# Fitting a helical minibinder to a DUF493 protein

How does a helix grip a surface that is both greasy and polar? The site on this DUF493 domain-containing protein from Bacteroidota mixes hydrophobic side chains with charged groups and a loop bearing serine and threonine. A binder has to shield the former from water while offering partners to any polar groups it buries.

The target sequence is: MNDPYEKLRVQLELQEWPNVFMFKFIVPNTSEKVALASALFDDSADLTLRPSSKGTYMSVSAKELMMSVDSIIEKYKRASQIEGLVAL

The 77-residue binder starts as: MRVRSRRARRSLWRRLIRQNRIQLRLYKALGDALKRRIRRSADSGDDDPKDDRAELIELIQQFIAEMEQYLRMLERQ

Predicted starting complex, target first:
């Protein structure tokens, strides 16, 4: 089938880069999954962790300066390798 | 960092607002579609664990609300 990131790429290309992009990843709330998701981001990123009300999931949000559309897509691809992660 | 010219400051402010509007539109569309799929799967008795889905919908709704609040704050500037 076609590239699963095609719709995202089209939307991102409506903006000028470099620019700040806000990532939101939701993972099962285990120390392993939270660490893997957090490690996707550079130390300079503005990272926020927020558990769900019953603690089943952890929301990993980050504002990071991204230089290009391709760099954003690559981060989504890396995120997709984490089992159970939902990317917004 | 201090922006020296009024034109440069307005340009940065408008770029920030445009970025947030585009991103909010993407998240609202994705979130609405995902919430509908999660709710229909639970109603049909389809296989995924139902209790985990409510928490996931909660996080999606909370994120969208936070983005909307942030955009409104930017637009008031």

All structures and outcomes here are computed predictions, untested by experiment. Each mutant is made from and compared with the best design so far, called the reference.

## 1. E55S and F63Y

The E55S/F63Y mutant is predicted to associate less readily than the starting design. In the binder's second helix, Glu55 loses length and charge, and Phe63 gains a hydroxyl. Neither design can be placed reliably on the target, so contacts offer no explanation.

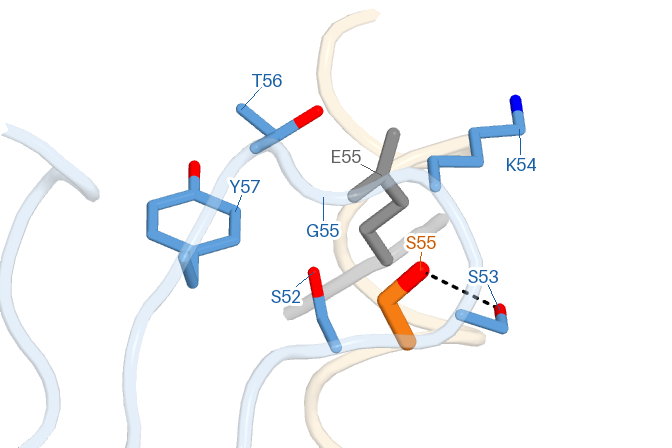
E55S near target residues Ser52 to Tyr57, with the old side chain gray, the new one orange and the target's residues blue. These views use one predicted model apiece and draw its polar contacts as dashes; the discussion ignores those that don't recur across predictions.

## 2. L34M and E55M

For L34M with E55M, predicted binding is lower. Flexible methionines replace a leucine in the first helix and an acid in the second, and the binder's placement stays uncertain.

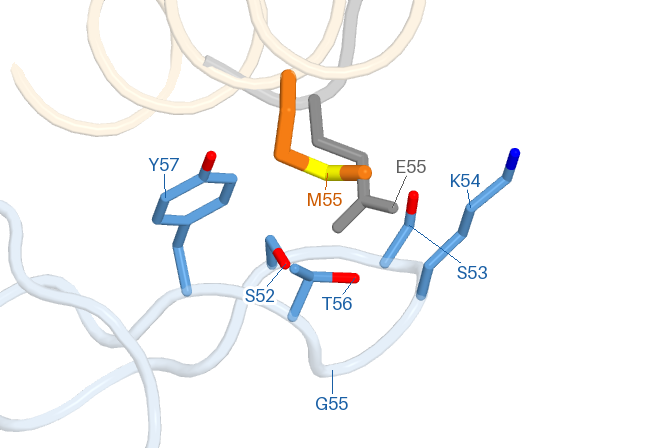
E55M beside target residues Ser52 to Tyr57.

## 3. R18M and Q23S

The modelled effect of R18M and Q23S is a reduction in binding. The first helix loses a positive charge and an amide, again with no dependable pose to interpret.

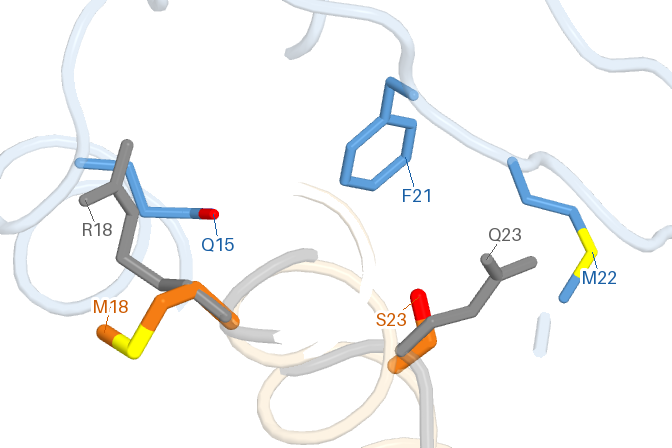
Q23S and R18M near target Gln15, Phe21 and Met22, with the old binder laid onto the new pose.

## 4. R18M and E55P

R18M is now paired with E55P, and predicted binding declines. Proline tends to disrupt helices, but there are no trustworthy contacts to support that reading. The starting design remains the reference.

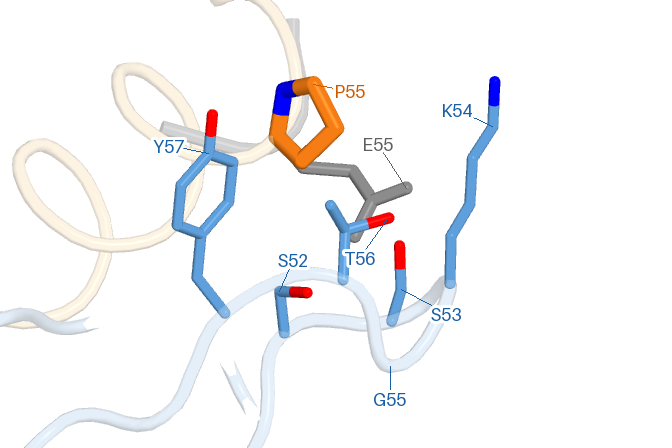
E55P alongside target residues Ser52 to Tyr57.

## 5. L26R and L30V

With L26R and L30V, the binder is expected to associate more readily. A credible pose appears: binder Arg26 hydrogen-bonds to the backbone of target Leu88, which the smaller binder Val30 just grazes. Leu88 ends the target chain, so a positive side chain may suit this spot, although neither change is tested alone. Both carry forward in the new reference.

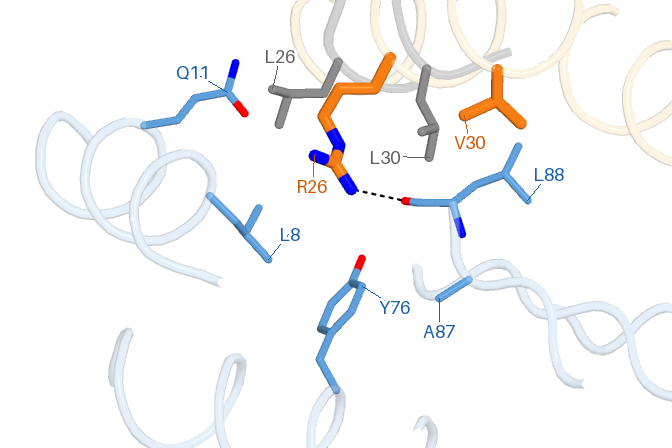
L26R and L30V with target Leu8, Gln11, Tyr76, Ala87 and Leu88.

## 6. L56K and F63H

For L56K with F63H, predicted binding is far lower. In the reference, binder Leu56 rests against target Ile26 and Tyr57, while binder Phe63 covers target Lys24, Phe25, Ile26, Ser59 and Leu88. The mutant has no reliable pose, plausibly because a charged lysine and a polar histidine are costly to bury around target Ile26.

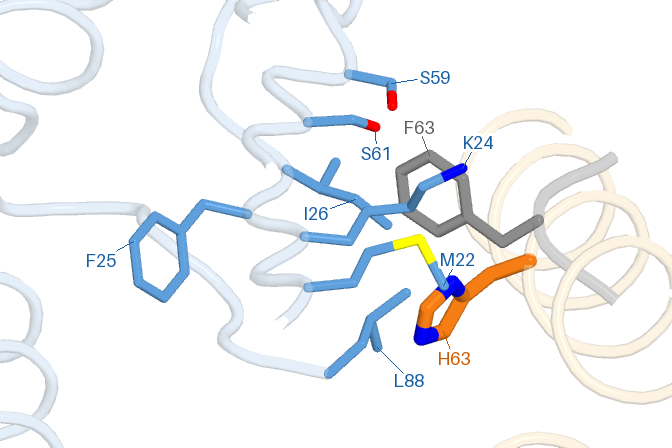
F63H among target residues including Lys24, Phe25, Ile26, Ser59 and Leu88.

## 7. E58W and Y70W

The computed effect of E58W and Y70W on binding is roughly neutral. Binder Glu58 hydrogen-bonds to target Ser53, which Trp58 only brushes, and Trp70 gives up Tyr70's contact with target Met22. Gains elsewhere may compensate: binder Gln19 hydrogen-bonds to target Asn19, and binder Arg26 meets target Leu8 and Gln11. Neither change is kept.

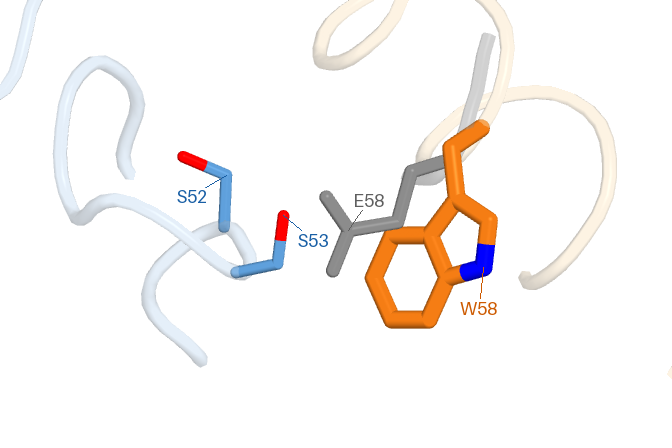
E58W next to target Ser52 and Ser53.

## 8. Q23F and Y27I

The binder receives Q23F and Y27I, and predicted binding falls sharply. Binder Gln23 had leaned on target Phe21, and binder Tyr27 on target Lys24 and Leu88; now the whole pose is uncertain. Isoleucine may lack the ring's reach, or phenylalanine may fit poorly at position 23.

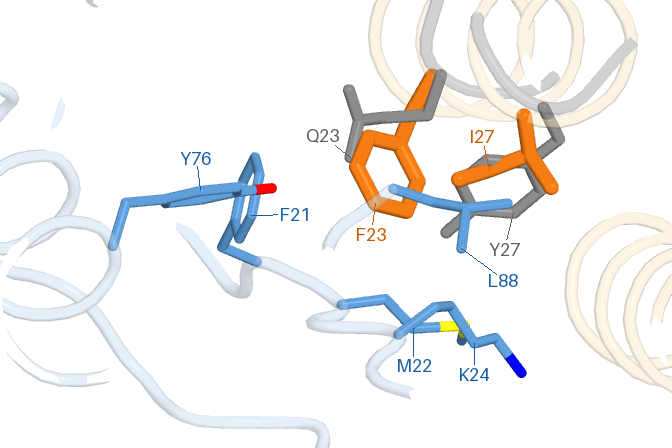
Q23F and Y27I laid onto the earlier design's pose, near target Phe21, Met22, Lys24 and Leu88.

## 9. I22M and Y27P

The I22M/Y27P mutant is modelled as associating less readily. The pose shifts: binder position 22 moves from target Gln11 to Leu14, Pro27 holds no lasting contact, and binder Arg26 loses its hydrogen bond to target Leu88. Binder Phe63 also leaves target Ile26. Proline could distort the helix as well as remove a ring, though its role is not isolated.

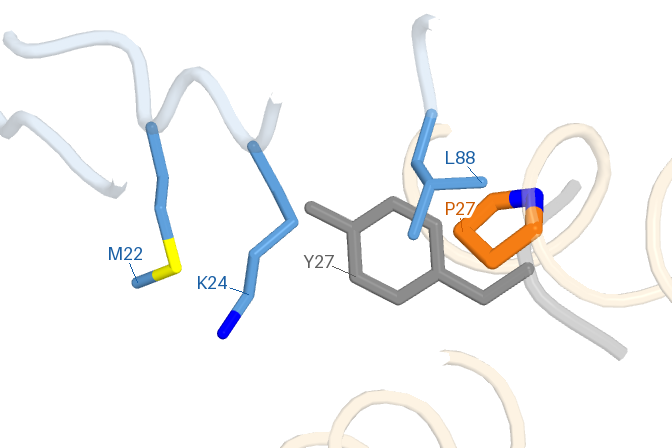
Y27P facing target Met22, Lys24 and Leu88.

## 10. E55T and L56F

For E55T with L56F, computed binding is much lower. In the reference, binder Glu55 nestles against a target loop, hydrogen-bonding to Ser52 and Thr56. The mutant finds no convincing pose. Threonine may be too short for those bonds, and phenylalanine too bulky for Leu56's place against target Ile26 and Tyr57.

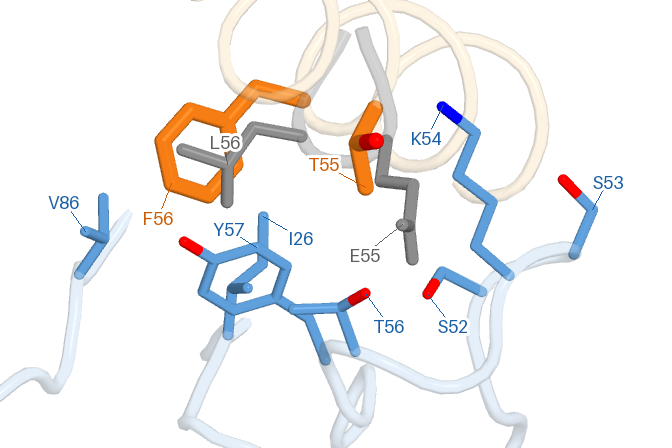
E55T and L56F with target Ile26, Ser52, Thr56, Tyr57 and Val86.

## 11. L59T and E66N

The predicted effect of L59T and E66N is about neutral. Binder Leu59 touches target Ile26, Ser52, Tyr57 and Ser59, whereas Thr59 retains only Ile26. Uncharged Asn66 loses Glu66's salt bridges to target Lys24 and Arg50. New contacts from binder Arg26 and the backbone of binder Asp52 may offset these losses. The reference stands.

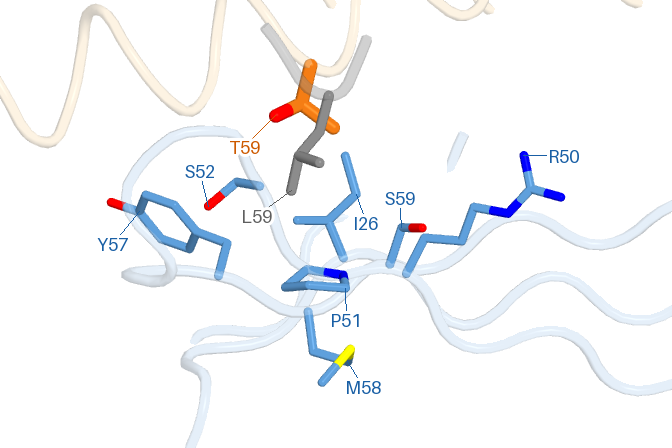
L59T among target Ile26, Arg50, Ser52, Tyr57 and Ser59.

## 12. L16I and E55Q

Next come L16I and E55Q, with essentially no change in predicted binding. Binder Leu16 only skims target Asn19 and Val20, so Ile16 forfeits little. Binder Gln55 keeps the hydrogen bonds to target Ser52 and Thr56 and adds others to the loop's backbone, suggesting that reach and hydrogen bonding matter more here than charge. Elsewhere, binder Arg15 loses its salt bridge to target Glu16. Neither change is retained.

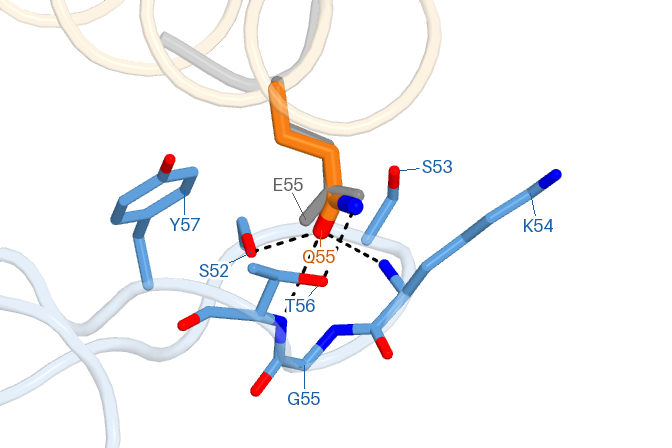
E55Q beside target Ser52, Lys54, Gly55 and Thr56.

## 13. L59K and Y70F

Carrying L59K and Y70F, the binder is expected to associate far less readily, and its pose becomes unreliable. Lysine would bring a charge beside target Ile26, where leucine and neutral threonine are both accommodated. Binder Tyr70, which lies against target Met22, also loses its hydroxyl, so the cause remains open.

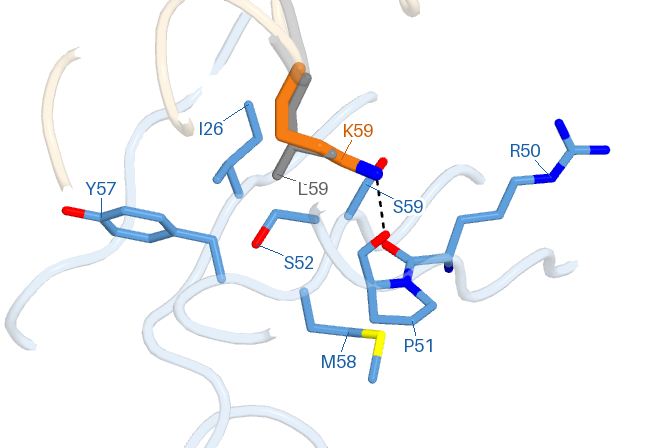
L59K near target Ile26, Arg50, Tyr57 and Ser59.

## 14. E55R and E66N

For E55R with E66N, modelled binding is far lower, and no clear pose survives. Arginine cannot accept hydrogen bonds as glutamate and glutamine do, and target Lys54 may repel it. E66N is tolerated in mutant 11, but losing its salt bridges could matter more in this pairing.

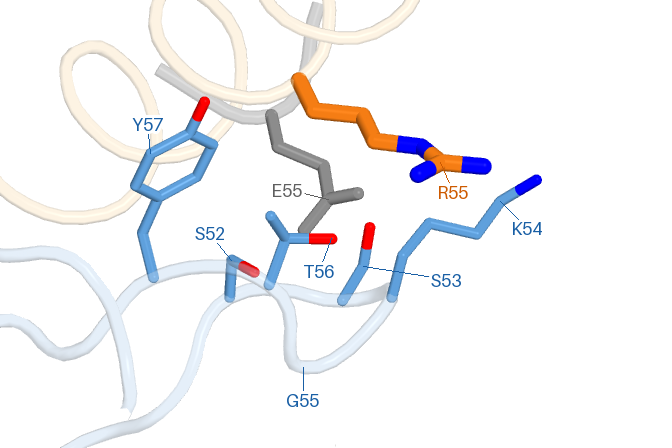
E55R with target Ser52, Lys54, Thr56 and Tyr57.

## 15. I22M and Q23Y

The effect of I22M and Q23Y on predicted binding is a large improvement. Binder Ile22 touched only target Gln11, while methionine also reaches Leu12 and Phe21. Binder Tyr23 keeps glutamine's contact with target Phe21, and adds both packing against target Met22 and a hydrogen bond to its backbone.

More buried hydrophobic surface and a satisfied polar group plausibly work together. Phenylalanine in mutant 8 lacks that hydroxyl, and I22M also appears in mutant 9, but both mutants lose binder Tyr27, so neither separates the contributions. This pair joins the reference.

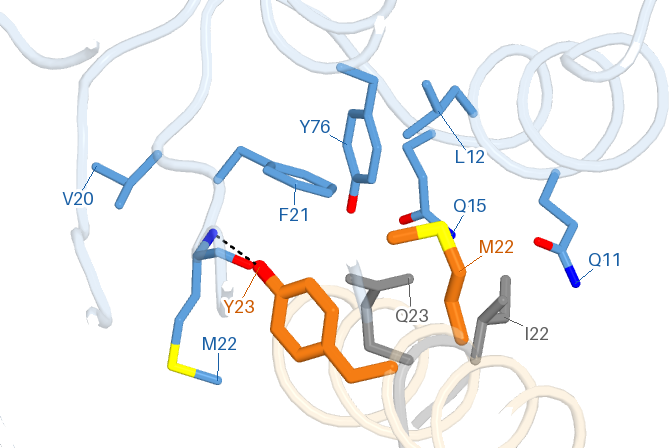
Q23Y and I22M with target Gln11, Leu12, Phe21 and Met22.

## 16. R7E and M22F

R7E and M22F are introduced, and predicted binding holds about steady. Binder position 7 makes no persistent contact with either charge. Phe22 preserves methionine's contacts with target Gln11, Leu12 and Phe21 and adds Leu8, suggesting room for either hydrophobic side chain. The reference is unchanged.

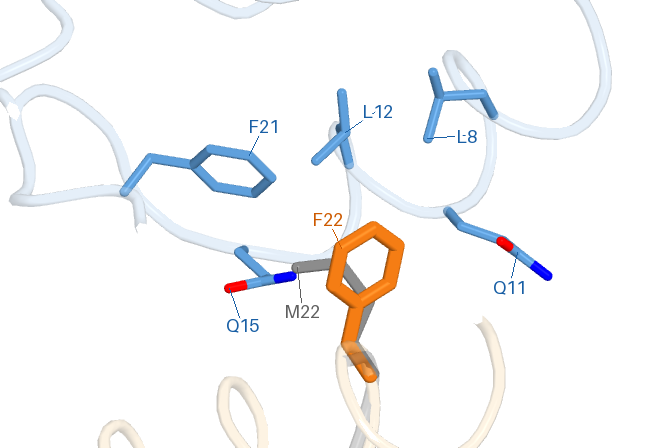
M22F among target Leu8, Gln11, Leu12, Gln15 and Phe21.

## What this target wants

The best design is mutant 15, which carries I22M, Q23Y, L26R and L30V and is predicted to bind far better than the start.

Its sequence is: MRVRSRRARRSLWRRLIRQNRMYLRRYKAVGDALKRRIRRSADSGDDDPKDDRAELIELIQQFIAEMEQYLRMLERQ

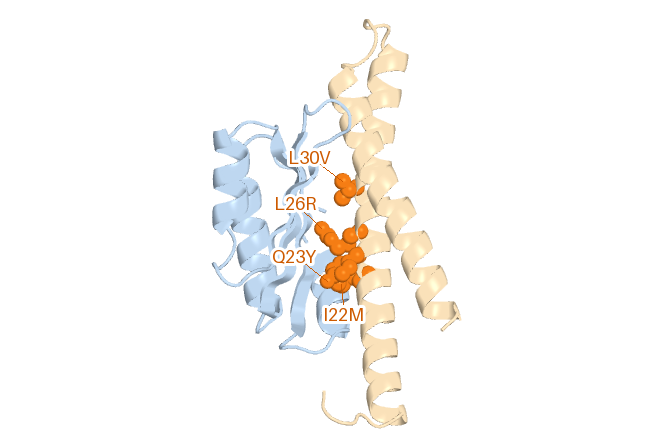
The whole final complex, with the target pale blue, the binder pale orange and side chains that differ from the start as orange spheres.

On the binder's first helix, the predictions favor methionine or phenylalanine at 22, against target Leu12 and Phe21, and tyrosine at 23, bonding to the backbone of target Met22. Binder Arg26, Tyr27 and Val30 gather around target Leu88.

On the second helix, they favor hydrophobic Leu56, Leu59, Ile60 and Phe63 over the patch formed by target Ile26 and Leu88, with glutamate or glutamine at 55 to hydrogen-bond to the target loop. Binder positions 7, 16, 58, 66 and 70 look more forgiving, each changing at little predicted cost in at least one mutant.

Because changes come in pairs, the warnings are inferences. The predictions argue against lysine or histidine in the hydrophobic cluster, against a short or positive side chain at binder position 55, and against giving up binder Tyr27.